Q: The target is a helix-turn-helix DNA-binding domain protein from Gordonvirus, possibly a single domain of it: MGKSSPTKLQLKHIPNHKLLAIMHQFQEHSRNDTVHFSVLKLWLCPPIPEKLLLRKLQTLEDKRWIESYGPAGRLYRAVIR

The starting minibinder is: SEKQLQEAKRYLRQVFARAVADKRREGFTDDEIIERGVSKFRNSPEAGPPSEKVFKILVALLREAVAA

Co-folded model of the target and the binder:
């Protein structure tokens, strides 16, 4: 298996609680209690591969820990704490 | 990309404007709002700290919201 850089390897394994914390940090003051995908991507700079972030979000949605809203599911809401 | 950055800024301007309004109703001064926000950006134990570039963007948007 190929070895990625330390930064990319660290970003490959985004803990679930980190994503939830980012969502909770911003959604409580949002109009619809949601957070936009672009904010999640911005906070995880240096850039996370978009496919990795989308895969992780799909996993959390499958677990019913988050919900997606809007066209193409670009808005998210953390439903667990 | 520049488009995604502008989308993030548009969203954050809305969120920060609402948060500032909420804190003013709770009796916080503008300086207290900025200090608390900057501290939250730096000390996000579960969310992790943002990069320096992202931190500067967040601080600029928060100051913009307080100045409005």
């Amino acid at each position: 298996m190929g070895k990625s850089s330390p930064t990319k390897l660290q970003l490959k394994h985004i803990p679930n609680h980190k994503l939830l914390a980012i969502m909770h940090q911003f959604q409580e003051h949002s109009r619809n209690d949601t957070v936009h995908f672009s904010v999640l991507k911005l906070w995880l700079c240096p850039p996370i591969p978009e496919k990795l972030l989308l895969r992780k979000l799909q996993t959390l949605e499958d677990k019913r820990w988050i919900e997606s809203y809007g066209p193409a599911g670009r808005l998210y809401r953390a439903v667990i704490r | 990309s520049e488009k995604q950055l502008q989308e993030a800024k548009r969203y954050l301007r809305q969120v920060f404007a609402r948060a500032v309004a909420d804190k003013r109703r709770e009796g916080f001064t503008d300086d207290e709002i900025i200090e608390r926000g900057v501290s939250k950006f730096r000390n996000s134990p579960e969310a992790g700290p943002p990069s320096e570039k992202v931190f500067k963007i967040l601080v600029a948007l928060l100051r913009e919201a307080v100045a409005a």

Where do they meet?

A: The binder's first helix lies along the target's Phe26, His29 to Arg31 and Thr34 to Leu42. A binder loop and the third helix gather around target Ala21, Ile22, Leu42 and Trp43. All structures and binding outcomes here are computed predictions, not assay measurements.

Q: Each round edits the parent, the best design so far. What does A47D do?

A: Binder Ala47, in the loop, rests against target Ala21 and Ile22 and makes a backbone hydrogen bond to Trp43. The edit is predicted to diminish binding sharply. No reliable pose emerges, perhaps because a charge is costly against this nonpolar patch.

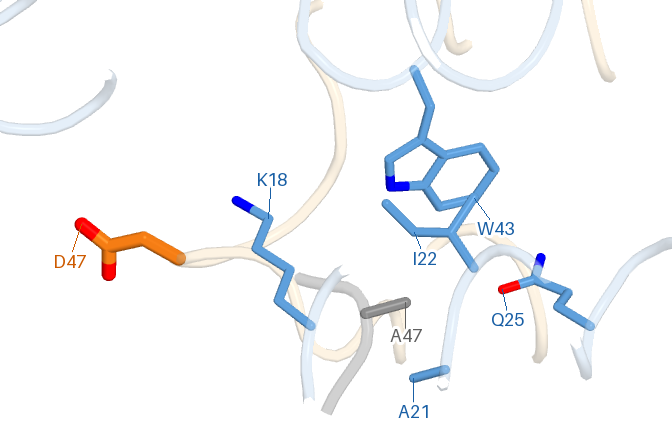
A47D near target Ala21, Ile22 and Trp43, with the old side chain gray, the new one orange and target residues blue. Only one of the repeated predictions is pictured each time, with dashes for its possible hydrogen bonds; a bond that most other predictions lack is treated as absent in the text.

Q: And E7W/R18E/A47G?

A: Besides Ala47, this changes two first-helix residues: Glu7, which grazes target His36 and Ser38, and Arg18, which lies against the like-charged target Arg31. Predicted binding is greatly diminished, and the binder's placement becomes uncertain. Glycine may loosen the loop, but the edits cannot be separated.

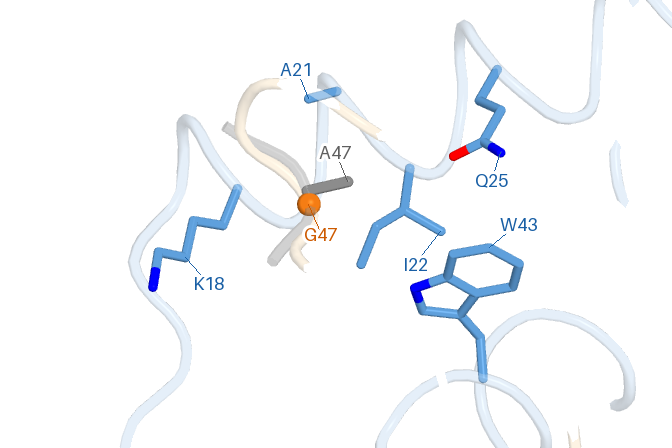
A47G beside target Ala21, Ile22 and Trp43.

Q: What about Q4E/A47D?

A: Gln4, early in the first helix, hydrogen-bonds to target Lys41, while Ala47 sits on its nonpolar patch. The pair is predicted to diminish binding severely, leaving no dependable pose. A47D does that alone, so this says little about Q4E.

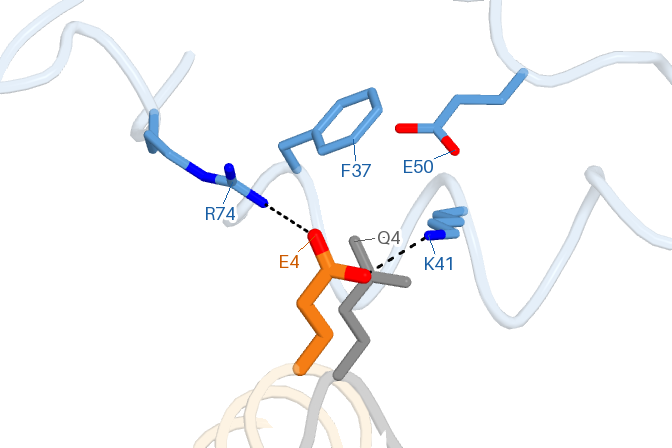
Q4E near target Lys41, Glu50 and Arg74.

Q: How does A8V/Y11S/A47T fare?

A: In the first helix, Ala8 nestles against target Ser38, Val39 and Leu42, and Tyr11 covers Ser30, Thr34 to His36 and Val39. Changing both along with Ala47 is predicted to diminish binding greatly. With no trustworthy pose, crowding at the alanine sites and loss of the ring are only possible causes.

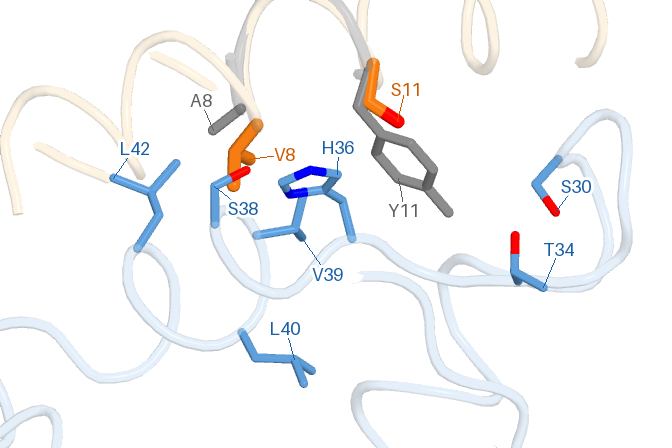
Y11S and A8V among target Thr34, His36, Ser38, Val39 and Leu42.

Q: What happens with P50I?

A: The binder loop's Pro50 leans on target Trp43, and replacing it is predicted to diminish binding. Isoleucine still reaches Trp43, but binder Gly48 loses its backbone hydrogen bond to that residue, and Ala47 leaves target Ala21. Proline's rigidity probably helps shape the loop.

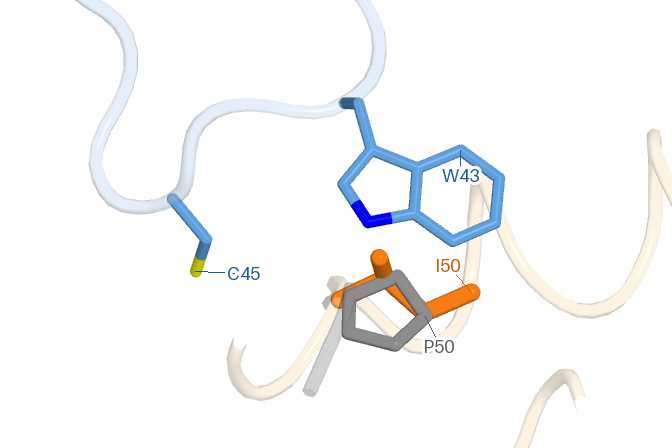
P50I beside target Trp43 and Cys45.

Q: And E7S/E46F?

A: Both binder residues are peripheral: Glu7 brushes target His36 and Ser38, and Glu46, in the loop, skims His17, Lys18 and Ala21. The edits are predicted to diminish binding steeply. No convincing pose remains, and such faint contacts do not explain why.

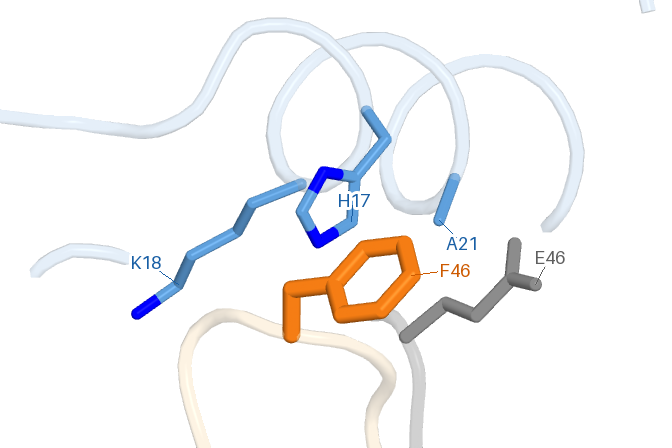
E46F near target His17, Lys18 and Ala21.

Q: What does L12N do?

A: Leu12, in the first helix, presses against target Phe26 and Val39. Computed binding is sharply diminished, with no reliable pose. A polar amide likely makes a poor substitute for leucine against these hydrophobic side chains.

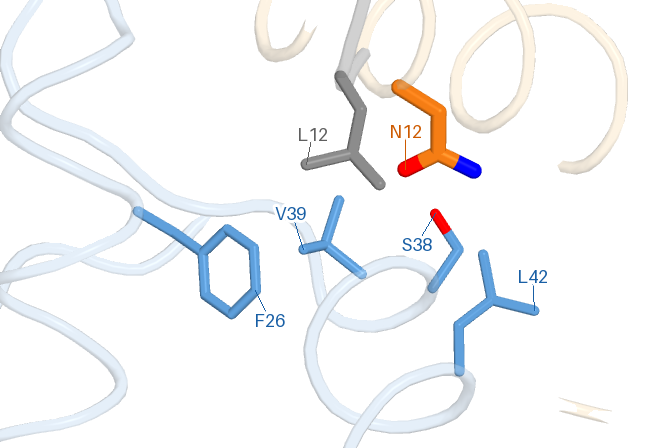
L12N facing target Phe26 and Val39.

Q: What about E46V?

A: Binder Glu46 only skims target His17, Lys18 and Ala21. This edit is predicted to diminish binding. Valine gains contact with target Ile22, and binder Arg18 bonds to the backbone of target Ser30, but the same loop contacts vanish as with P50I. Disturbing the loop may outweigh the gains.

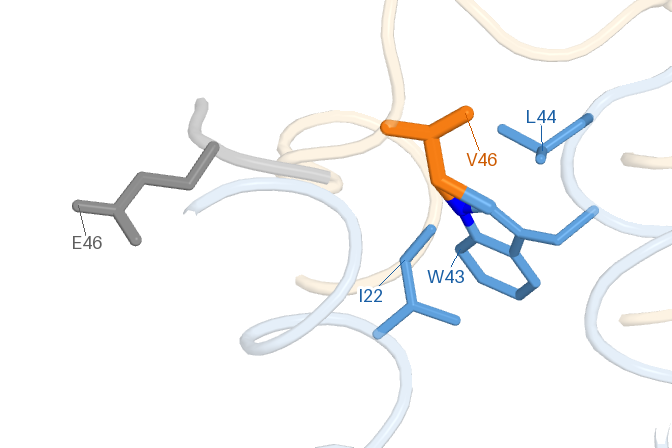
E46V near target Ile22, Trp43 and Leu44.

Q: And S51R?

A: Ser51, also in the loop, lightly touches target Cys45. The edit is predicted to boost binding, so this design becomes the parent. Arginine lies against target Pro46 and hydrogen-bonds to its backbone, suggesting that its reach supplies a new anchor. Elsewhere, binder Asp22 meets target His29, while Tyr11 trades some contacts for one with target Leu75.

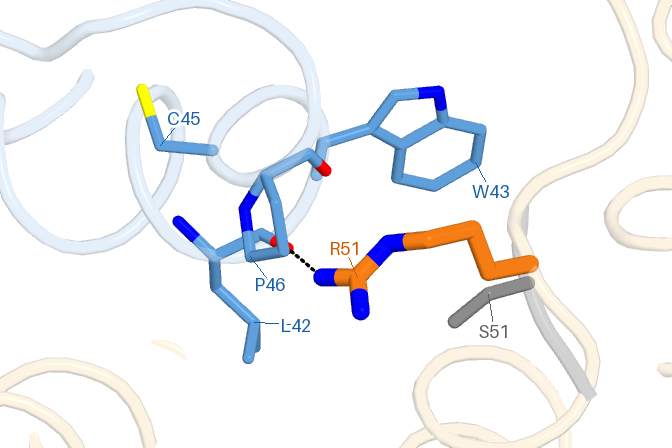
S51R beside target Cys45 and Pro46.

Q: How does E7W/A47L/V54L fare?

A: In this parent, Glu7 hydrogen-bonds to target His36, Ala47 touches target Ile22, and Val54, in the third helix, meets target Leu42. The combination is predicted to diminish binding greatly. Trp7 makes only glancing contact, Leu47 moves to target Trp43 and Leu44, and Leu54 stays on Leu42. The lost hydrogen bond and the added bulk in the loop could both contribute.

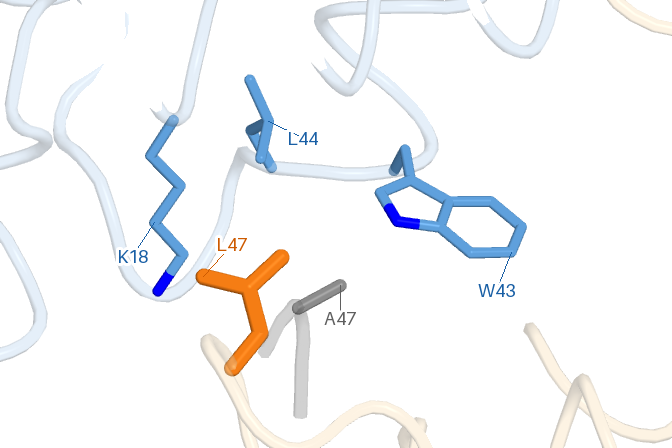
A47L near target Lys18, Trp43 and Leu44.

Q: What happens with Q4E/P49I?

A: Binder Gln4 hydrogen-bonds to target Lys41, while the loop's Pro49 has no lasting target contact. Together the edits are predicted to boost binding, and both join S51R in the parent. Glu4 forms a salt bridge with Lys41, despite the nearby target Glu50, and binder Tyr11 regains its bond to the backbone of target Thr34. Charge pairing is a plausible reason, though Ile49, still without a steady partner, could act through loop shape.

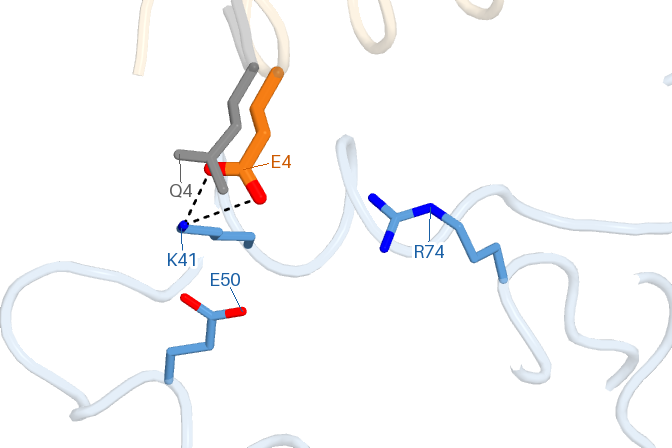
Q4E among target Lys41, Glu50 and Arg74.

Q: And A47D/P50N/R51I?

A: These loop residues all engage the target: Ala47 at Ala21 and Ile22, Pro50 at Trp43, and Arg51 at the backbone of Leu42, Cys45 and Pro46. Predicted binding is severely diminished, with no credible pose. A47D may be enough, though the others also remove proline's rigidity and arginine's hydrogen-bond donors.

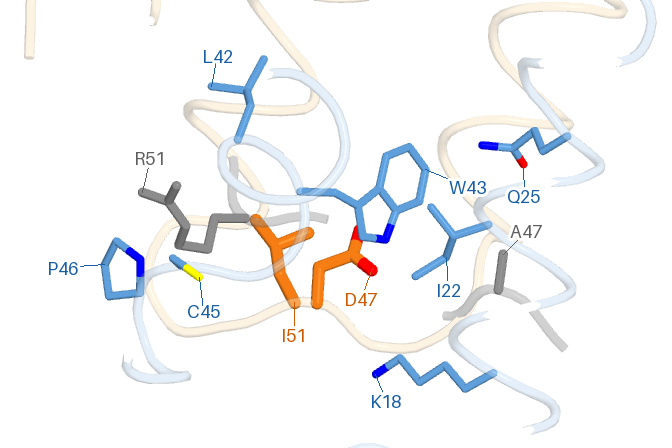
A47D and R51I near target Ile22, Trp43, Cys45 and Pro46.

Q: What about Q14Y/V15A/A47F?

A: In the first helix, Gln14 has no steady partner and Val15 touches target His29 and Ser30; Ala47 occupies its usual patch. The set is predicted to diminish binding sharply. The binder shifts, with Tyr14 on target Ser30 and Arg31, Ala15 keeping only His29, and Phe47 on Gln25 and Trp43. Binder Tyr11 loses contacts too. Phenylalanine may not fit where alanine does, but its effect is not isolated.

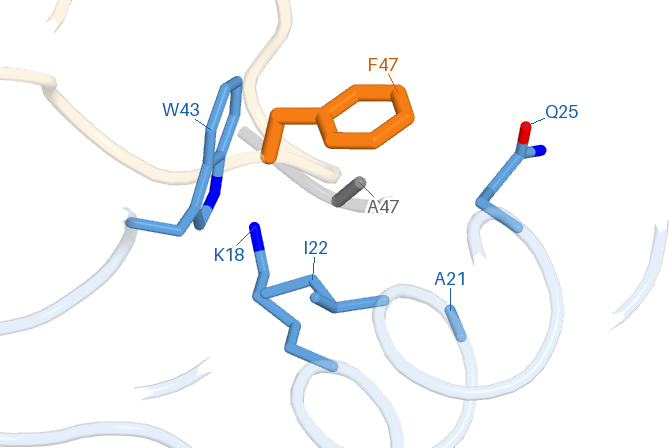
A47F among target Ala21, Ile22, Gln25 and Trp43.

Q: What does E4D/Y11F/V54T do?

A: Binder Glu4 pairs with target Lys41, Tyr11 spreads over the surface around target Thr34 and bonds to its backbone, and Val54 touches target Leu42. This round is predicted to boost binding, and all three edits carry forward. Asp4 bridges to both Lys41 and Arg74 of the target. Phe11 gives up the hydrogen bond but still covers Thr34 to His36 and Val39. Thr54 keeps a valine-like shape and adds a hydrogen bond to Leu42's backbone, although binder Arg51 loses its bonds to Leu42 and Pro46. The new polar contacts may explain the gain, but no single edit can be credited.

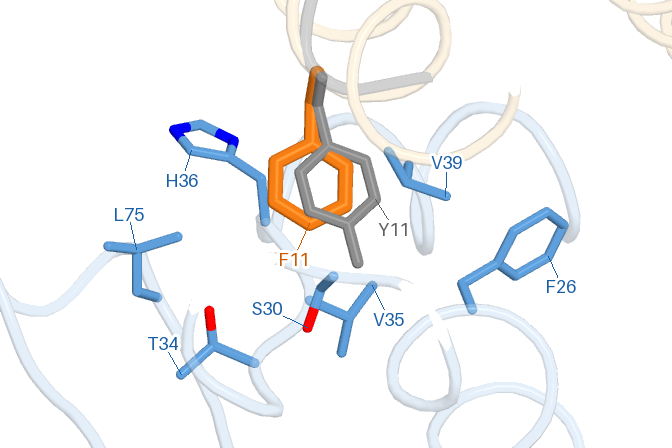
Y11F against target Thr34, Val35, His36 and Val39.

Q: And R18Y/T54F?

A: Binder Arg18 lies against target His29 and Arg31, and Thr54 bonds to target Leu42. The pair is predicted to diminish binding greatly. Tyr18 keeps the same neighbours without the charge repulsion. Phe54 reaches target Trp43 but loses the hydrogen bond, and binder Ala8 and Ile57 come off Leu42, so the ring may be crowding that spot.

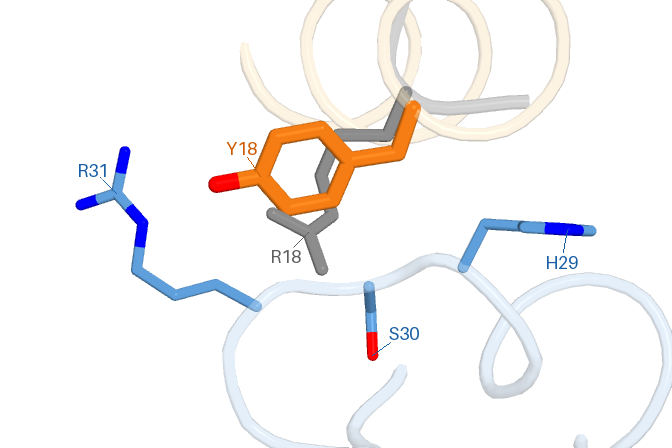
R18Y beside target His29, Ser30 and Arg31.

Q: How does E46Y/A47N/P50L fare?

A: In the binder loop, Glu46 grazes the target around Lys18, Ala47 holds Ala21, Ile22 and Trp43, and Pro50 leans on Trp43. These edits are predicted to diminish binding steeply. All three new residues make only faint contact, and Lys40, in the second helix, loses its salt bridge to target Glu28. The loop probably no longer seats closely.

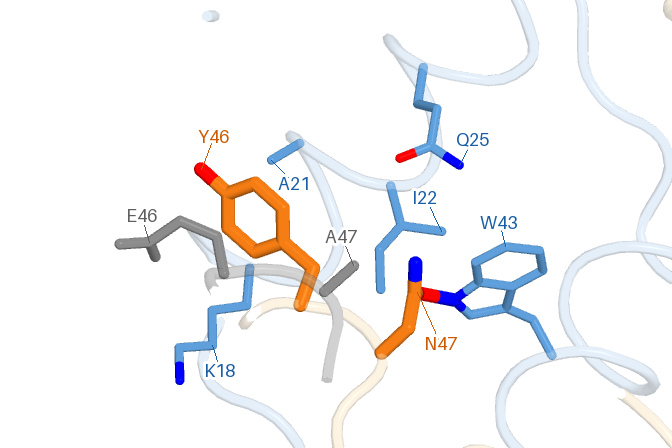
E46Y and A47N near target Lys18, Ile22 and Trp43.

Q: Which design comes out best?

A: The one carrying Q4D/Y11F/P49I/S51R/V54T relative to the start. Together these edits are predicted to boost binding greatly, with a confidently modelled interface. Its sequence is: SEKDLQEAKRFLRQVFARAVADKRREGFTDDEIIERGVSKFRNSPEAGIPREKTFKILVALLREAVAA

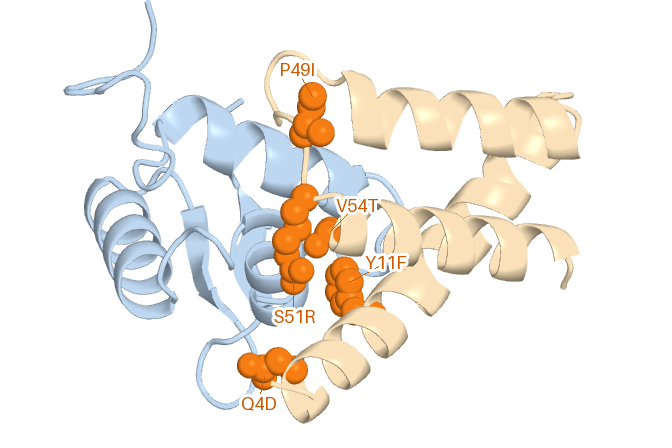
The final complex, with the target pale blue, the binder pale orange and side chains that differ from the start as orange spheres.

Q: So what does this target want from a binder?

A: Along the first helix, the predictions favor an acidic residue at position 4 facing target Lys41 and Arg74, a small one at 8 against Ser38 and Val39, an aromatic ring at 11 over Thr34 to His36, and leucine at 12 against Phe26 and Val39. In the loop, they favor alanine at 47 on target Ala21 and Ile22, proline at 50 on Trp43, and arginine at 51 reaching Pro46. A compact threonine at 54 appears to suit target Leu42. The preferences at 4, 8, 11 and 54 rest on combined edits and are less certain.

The predictions argue against asparagine at binder position 12, hydrophobic replacements for Glu46, losing Pro50 and, more tentatively, bulk at 54. Above all, they favor keeping Ala47: every design that replaces it has much weaker predicted binding, although only aspartate is tried alone.